An arginine with a positive tip and a long, greasy stem stands in a loop of UPF0235 protein HT051_01075, the bacterial target of this study. Around it lie more arginines and lysines, mixed with serines and prolines. The binder is a helical miniprotein of 89 residues. All structures and effects on binding described here come from a prediction model, with no laboratory measurement behind them.

Target sequence: MLAVRLTPKSSRDGVDGAELHGEETYLKARVRALPSEGAANKALEKLIAKWLRVPGSSVSVAQGGKSRLKQVKIDGDPEELASKIEALLAS

Starting binder sequence: SNEVDLDLLSPREHELLDRATEIMADGWEAGLLRIEGASPAEMERIFNETVADMNRIVAEYPIARDNSNAYLAEFRVQIDKAIAAQAAQ

The predicted pose of the binder on its target:
């Protein structure tokens, strides 16, 4: 599971990096899509798939529905995915 | 024209719009969390408080008026759903 804090209706789609919120670390992301649950979640799935260069069908919002704090499931090898994420955040 | 065209915004205007939008999203989310378990009257009061908060943000960041309208429209949708769900019980 990847924790993401999403800001809908932003001027651009993008992953801003990791951020500490309270004592939790999450990925900060923004999408142009409206804040409606379906539109925002679909846009986030597409953004994460593009960011990790994985198939869109492998990415789904598993928890968080209408919340800005989303739990995103990504199908694949957990160690490989973790390495990709760490490399993208370090760059 | 006064419509916001994202392609015409300067880099500074994009930053201001996105900053204001993040503040709006924070307030919007805090308001939605408060409607869990609230009565319909409480939900309407929370909505009115959220409207007031959004207007204060737009007063400081006028570029974000359209985004404020979008967030308030979705807040209303969520409240109407919650009220309808309670009425169905």
């Amino acid at each position: 599971m990847l924790a993401v804090r999403l800001t809908p209706k932003s001027s651009r789609d993008g992953v801003d990096g990791a951020e500490l919120h309270g004592e939790e670390t999450y990925l900060k992301a923004r999408v142009r899509a409206l804040p409606s649950e379906g539109a925002a979640n679909k846009a986030l799935e597409k953004l994460i798939a593009k960011w990790l260069r994985v198939p869109g069908s492998s990415v789904s919002v598993a928890q968080g529905g209408k919340s800005r704090l989303k739990q995103v499931k990504i199908d694949g090898d957990p160690e490989e995915l973790a390495s990709k994420i760490e490399a993208l955040l370090a760059s | 024209s006064n419509e916001v065209d994202l392609d015409l915004l300067s880099p500074r205007e994009h930053e201001l719009l996105d900053r204001a939008t993040e503040i709006m999203a924070d307030g919007w989310e805090a308001g939605l969390l408060r409607i869990e378990g609230a009565s319909p009257a409480e939900m309407e009061r929370i909505f009115n408080e959220t409207v007031a908060d959004m207007n204060r943000i737009v007063a400081e960041y006028p570029i974000a008026r359209d985004n404020s309208n979008a967030y308030l429209a979705e807040f209303r949708v969520q409240i109407d759903k919650a009220i309808a769900a309670q009425a169905a019980q």

That arginine is the target's R68. At the outset, the binder's first helix faces it with A25, D26 and E29, while D18 reaches the target's S11 and R30. The binder's third helix lays N67, A70, Y71 and E74 along the target's P8, K9, P35 and S36. Each variant is compared with the parent sequence, meaning the best design up to that point.

## Position 37

Introduced into the parent sequence, G37→N produces no net change in predicted binding. Neither glycine nor asparagine makes lasting contact with the target from this binder loop, so the added amide has no evident partner. The substitution is not retained.

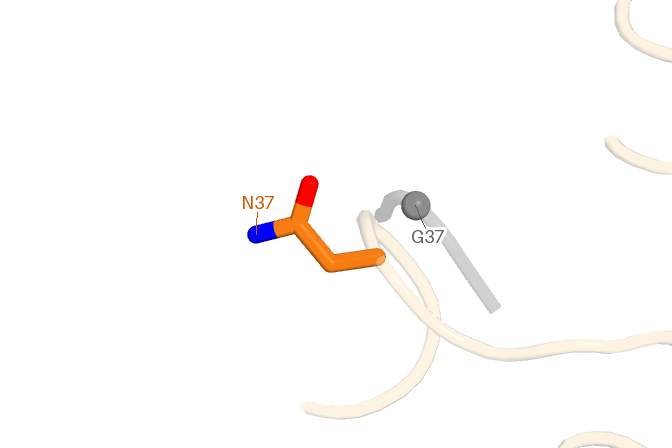
G37→N, with no target residue near enough to draw; in all close-ups the old side chain is gray, the new one orange and the target blue. Dashes in these pictures mark polar contacts in a single prediction; the text follows the consensus of the predictions, so the two can differ.

## Position 25

With A25→E, predicted binding goes down. The binder's alanine rests against the target's R68, whereas the glutamate variant cannot be placed reliably on the target. An acid beside an arginine looks attractive, but there may be room here for little more than a methyl group. A25 stays.

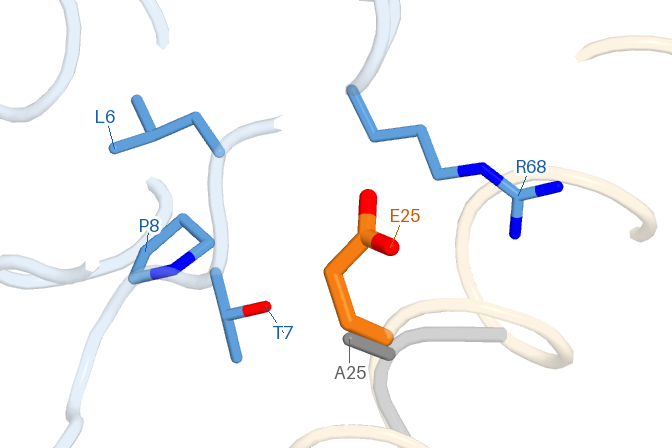
A25→E with the target's L6, T7, P8 and R68.

## Positions 22, 26 and 74

Consider E22→L, D26→S and E74→M, which together worsen modelled binding. In the parent, E22 forms a salt bridge with the target's K28, D26 pairs with its R5 and R68, and E74 lies against its P35 and S36. The variant's placement is uncertain. Removing three acids opposite a basic surface is a plausible cause, though their shares cannot be separated. The parent stands.

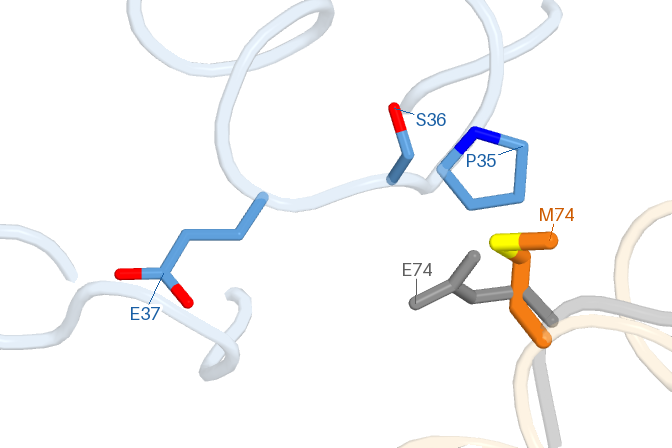
E74→M with the target's P35, S36 and E37.

## Positions 6, 17 and 70

According to the model, L6→F, L17→F and A70→S likely diminish binding. The parent's L6 touches the target's S11 and R32, L17 grazes S11, and A70 sits against K9. No dependable arrangement emerges for the variant. The rings may crowd the loop around S11, or serine may suit the lysine's hydrocarbon stem less well than alanine. All three are discarded.

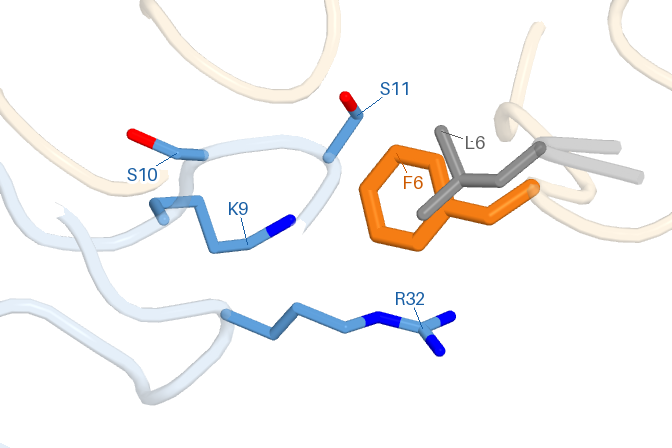
L6→F with the target's K9, S10, S11 and R32.

## Positions 17, 26 and 67

When introduced into this binder, L17→E, D26→A and N67→T severely impair predicted binding, and the model settles on no clear complex. Alanine cannot replace the salt bridges from D26 to the target's R5 and R68. Threonine lacks the amide of the binder's N67, which hydrogen-bonds to the target's K9, backbone included. Either loss could matter, as could the new charge near the target's S11. The parent is unchanged.

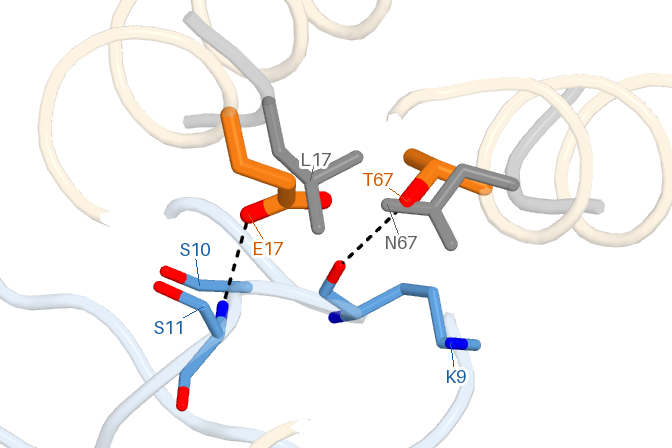
N67→T and L17→E with the target's K9, S10 and S11.

## Positions 22 and 29

Should the binder carry E22→D and E29→Y, its affinity is predicted to rise. Position 22 leaves the target's K28 for salt bridges with R5 and R68, and its backbone hydrogen-bonds to R68. Position 29 gives up a salt bridge to R5 and hydrogen bonds to S67 and R68, and instead spreads its ring over the target's P8, K66, S67 and R68. The binder's D18, T21 and Y71 also gain close contact with the target's R30, T7 and K9, respectively.

The substitutions appear complementary: aspartate takes over the pairing with R5, while tyrosine covers proline and the stems of basic side chains. Neither is tested alone, and both enter the parent sequence.

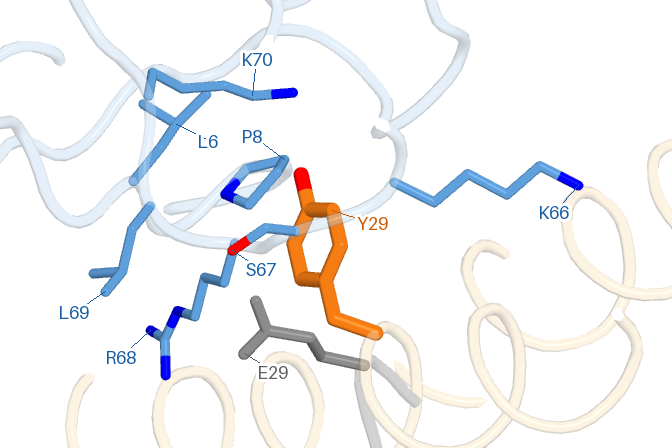
E29→Y with the target's L6, P8, K66, S67, R68, L69 and K70.

## Positions 6, 18 and 74

Placed in the new parent, L6→V, D18→S and E74→V produce no net change in computed binding. V6 still touches the target's S11, and V74 still meets its P35 and S36. S18 keeps a backbone hydrogen bond to the target's R30 but loses the aspartate's salt bridges to R12 and R30 and its hydrogen bond to S11. Elsewhere, the binder's D26 settles against R68, and N67 loses a hydrogen bond to K9. The acids at 18 and 74 seem dispensable in this combination, though gains could mask losses. The set is not adopted.

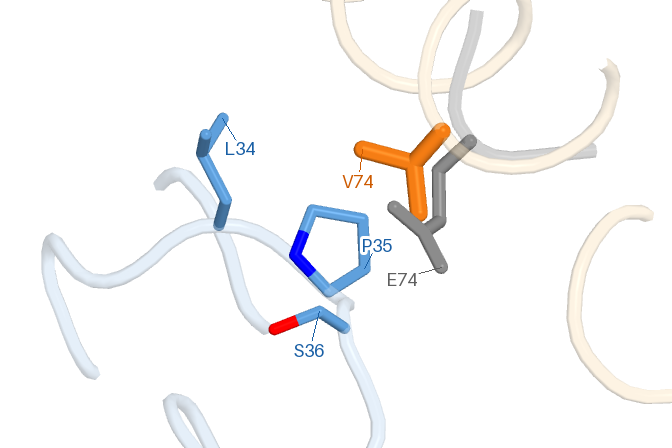
E74→V with the target's L34, P35 and S36.

## Positions 17, 25 and 32

With L17→E, A25→E and L32→V, predicted binding goes down sharply, leaving no trustworthy placement. The two leucines only brush the target, at S11 and K66 respectively, while A25 lies directly against the target's R68. Since A25→E is unfavorable alone in the starting design, it is a natural suspect, but L17→E has now appeared in two large losses. None is kept.

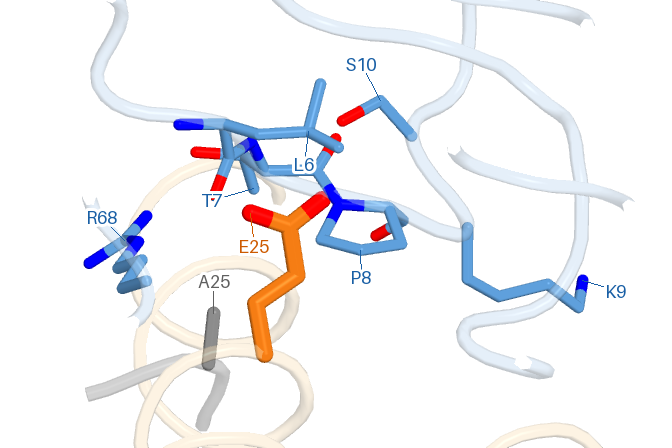
A25→E, laid onto the parent's pose, with the target's L6, T7, P8, K9, S10 and R68.

## Position 28

Consider W28→D, which worsens modelled binding. The tryptophan lies against the target's P35, a classic pairing of aromatic and proline rings. Aspartate instead forms a salt bridge with the target's R68, and the binder shifts. Its D22 trades R5 for R30 and its Y29 reaches L69, while D18 and T21 lose their close fit against the target's R30 and T7. The new ion pair apparently cannot repay the lost ring contact and altered seating, so W28 remains.

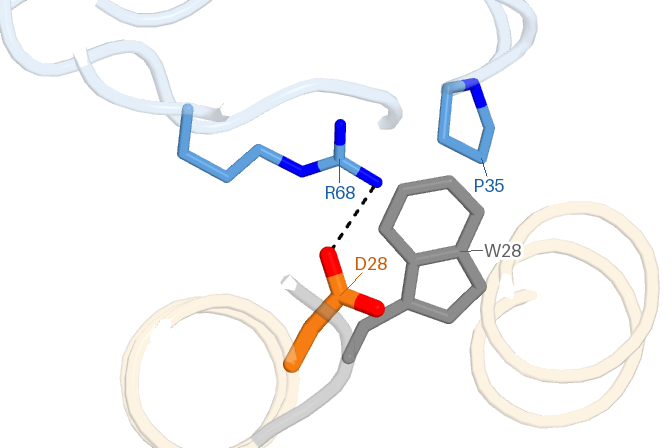
W28→D with the target's P35 and R68.

## Positions 29, 36 and 71

From what the model says, Y29→F, E36→Y and Y71→H likely diminish binding greatly, and the binder's location becomes uncertain. The parent's E36 has no stable target contact, but Y29 covers the patch around the target's R68, and Y71 hydrogen-bonds to the backbone of its P8 while touching K9 and P35. Histidine is probably too short to reproduce that bond, and phenylalanine removes the other tyrosine's hydroxyl. The responsibility cannot be divided, and the parent stands.

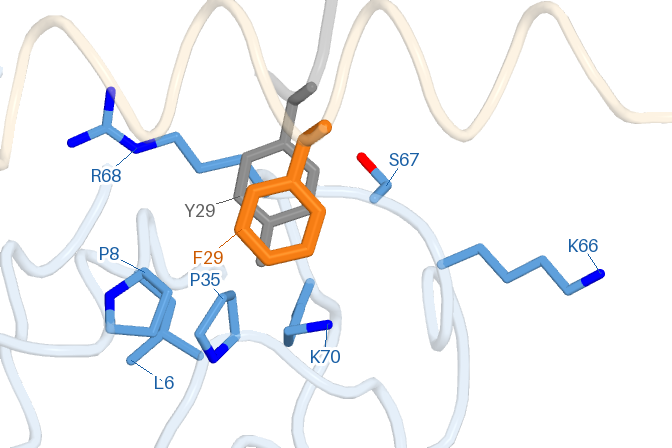
Y29→F with the target's L6, P8, P35, K66, S67, R68 and K70.

## Positions 7, 33 and 53

When introduced into this binder, D7→E, L33→A and D53→Y improve predicted binding. None of these positions, in a loop, the first helix and the second helix respectively, holds a steady target contact before or after. The binder's N67 even loses a hydrogen bond to the target's K9, so the contacts do not explain the gain. All three join the parent sequence.

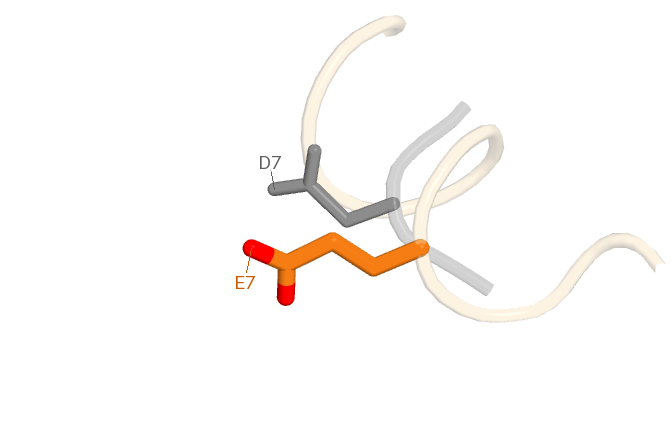
D7→E, with no target residue near enough to draw.

## Positions 3, 29 and 71

Should the binder carry E3→A, Y29→F and Y71→A, its affinity is expected to fall steeply. The parent's E3 makes no regular target contact, and the variant has no reliable bound arrangement. Alanine at 71 removes both the ring against the target's K9 and P35 and the hydroxyl available to the P8 backbone. This suggests that Y71 matters, but both variants that replace it also carry Y29→F. Both tyrosines stay.

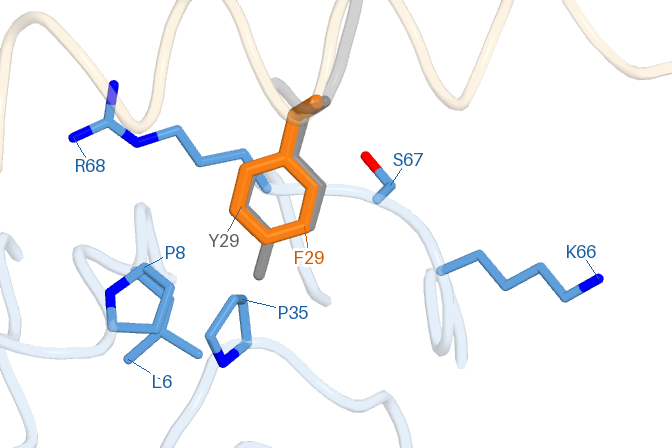
Y29→F with the target's L6, P8, P35, K66, S67 and R68.

## Position 14

Introduced into the parent sequence, H14→R produces a gain in predicted binding. By this stage the histidine only skims the target's S11, and arginine does the same. The substitution acts alone, yet no new contact accounts for its effect. R14 is carried forward.

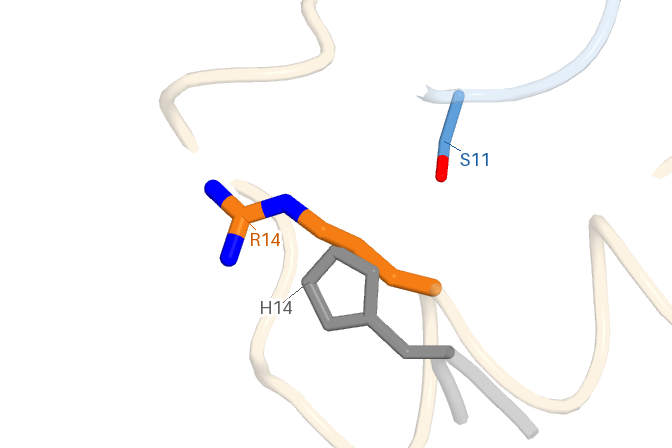
H14→R with the target's S11.

## Positions 14, 29 and 78

With R14→M, Y29→L and Q78→N, predicted binding goes down. M14 sits more firmly against the target's S11, and position 78 remains out of contact. L29 retains the target's R68 but no longer reaches P8, K66 or S67. The binder's D22 turns toward the target's T7 and R30, losing its salt bridge to R5 and its backbone bond to R68. The binder's D18 also loses its backbone bond to R30, while Y71 gains contact with P8. Leucine's smaller footprint is a plausible, though unisolated, cause. The parent is retained.

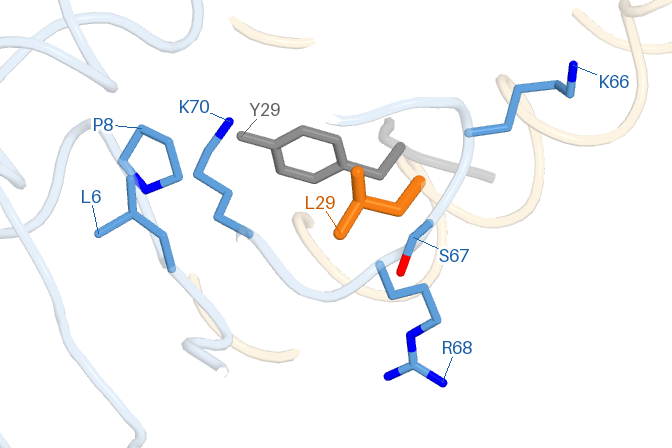
Y29→L with the target's L6, P8, K66, S67, R68 and K70.

## Positions 14 and 78

Consider R14→A and Q78→T, which leave modelled binding about where it is. Alanine grazes the target's S11 just as arginine does, and neither residue at 78 engages the target. Unless the substitutions offset each other, the earlier gain at position 14 probably owes more to removing histidine than to adding positive charge. The parent keeps R14 and Q78.

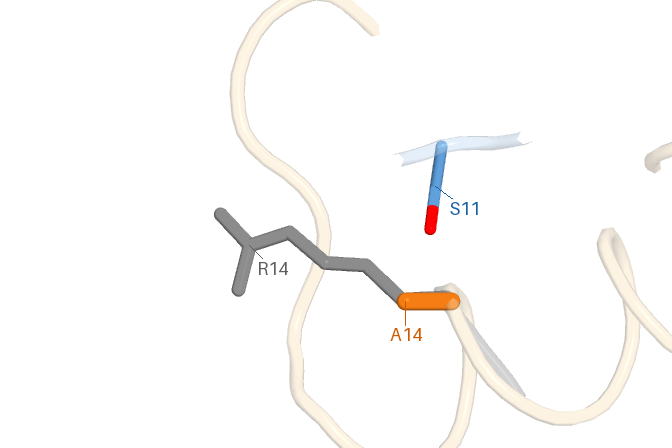
R14→A with the target's S11.

## Positions 6, 28 and 32

According to the model, L6→V, W28→F and L32→M likely enhance binding. Each keeps its target partner: V6 meets S11, F28 rests on P35, and M32 lightly touches K66. The binder's Y71 shifts its close contact from the target's K9 to P8. Phenylalanine preserves the ring against proline that aspartate could not supply, and the gain may reflect a subtly better fit, though no single substitution can be credited. All three pass into the parent sequence.

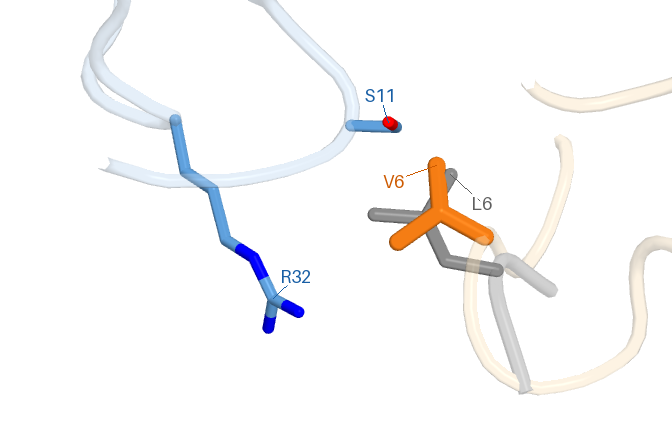
L6→V with the target's S11 and R32.

## Position 55

When introduced into this binder, N55→D has essentially no effect on predicted binding. Neither side chain makes sustained contact with the target from the second helix. Added negative charge seems to offer little without a partner, even against a basic target, and N55 stays.

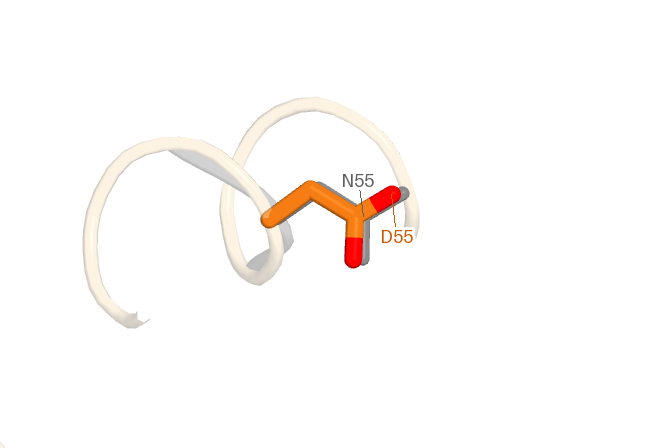
N55→D, with no target residue near enough to draw.

## What the target asks of a binder

The best design carries L6→V, D7→E, H14→R, E22→D, W28→F, E29→Y, L32→M, L33→A and D53→Y. It is predicted to bind far better than the starting design, with a confidently modelled interface.

Final binder sequence: SNEVDVELLSPRERELLDRATDIMADGFYAGMARIEGASPAEMERIFNETVAYMNRIVAEYPIARDNSNAYLAEFRVQIDKAIAAQAAQ

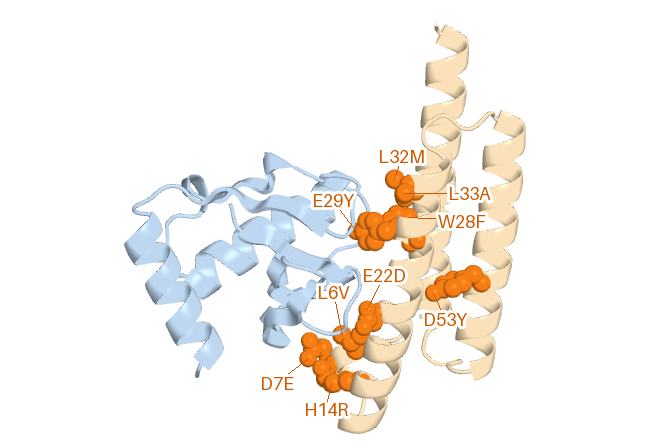
The final complex, with the target pale blue, the binder pale orange and side chains that differ from the start as orange spheres.

The predictions favor a binder that surrounds the target's R68 with complementary groups: aspartates at 22 and 26 that also pair with R5, a small alanine at 25, and a broad tyrosine at 29 that extends to P8, K66 and S67. They also favor rings against the target's prolines, with phenylalanine or tryptophan at 28 on P35, and tyrosine at 71 touching P8 and P35 while hydrogen-bonding to the P8 backbone. Beside these, the binder's N67 and A70 hold the target's K9.

The margins appear more tolerant. The binder's D18 pairs with the target's R30, and E7 reaches R32 in the final model, but serine at 18 and valine at 74 are accommodated together. Position 6 accepts valine or leucine, and position 14 arginine or alanine.

The clearest things to avoid are glutamate at 25 and aspartate at 28, each predicted to weaken binding on its own. Combinations that remove D26, replace Y29 or Y71, or put glutamate at 17 also fare poorly. On this basic surface, the predictions favor acids where they can reach an arginine without displacing a ring or crowding a close contact.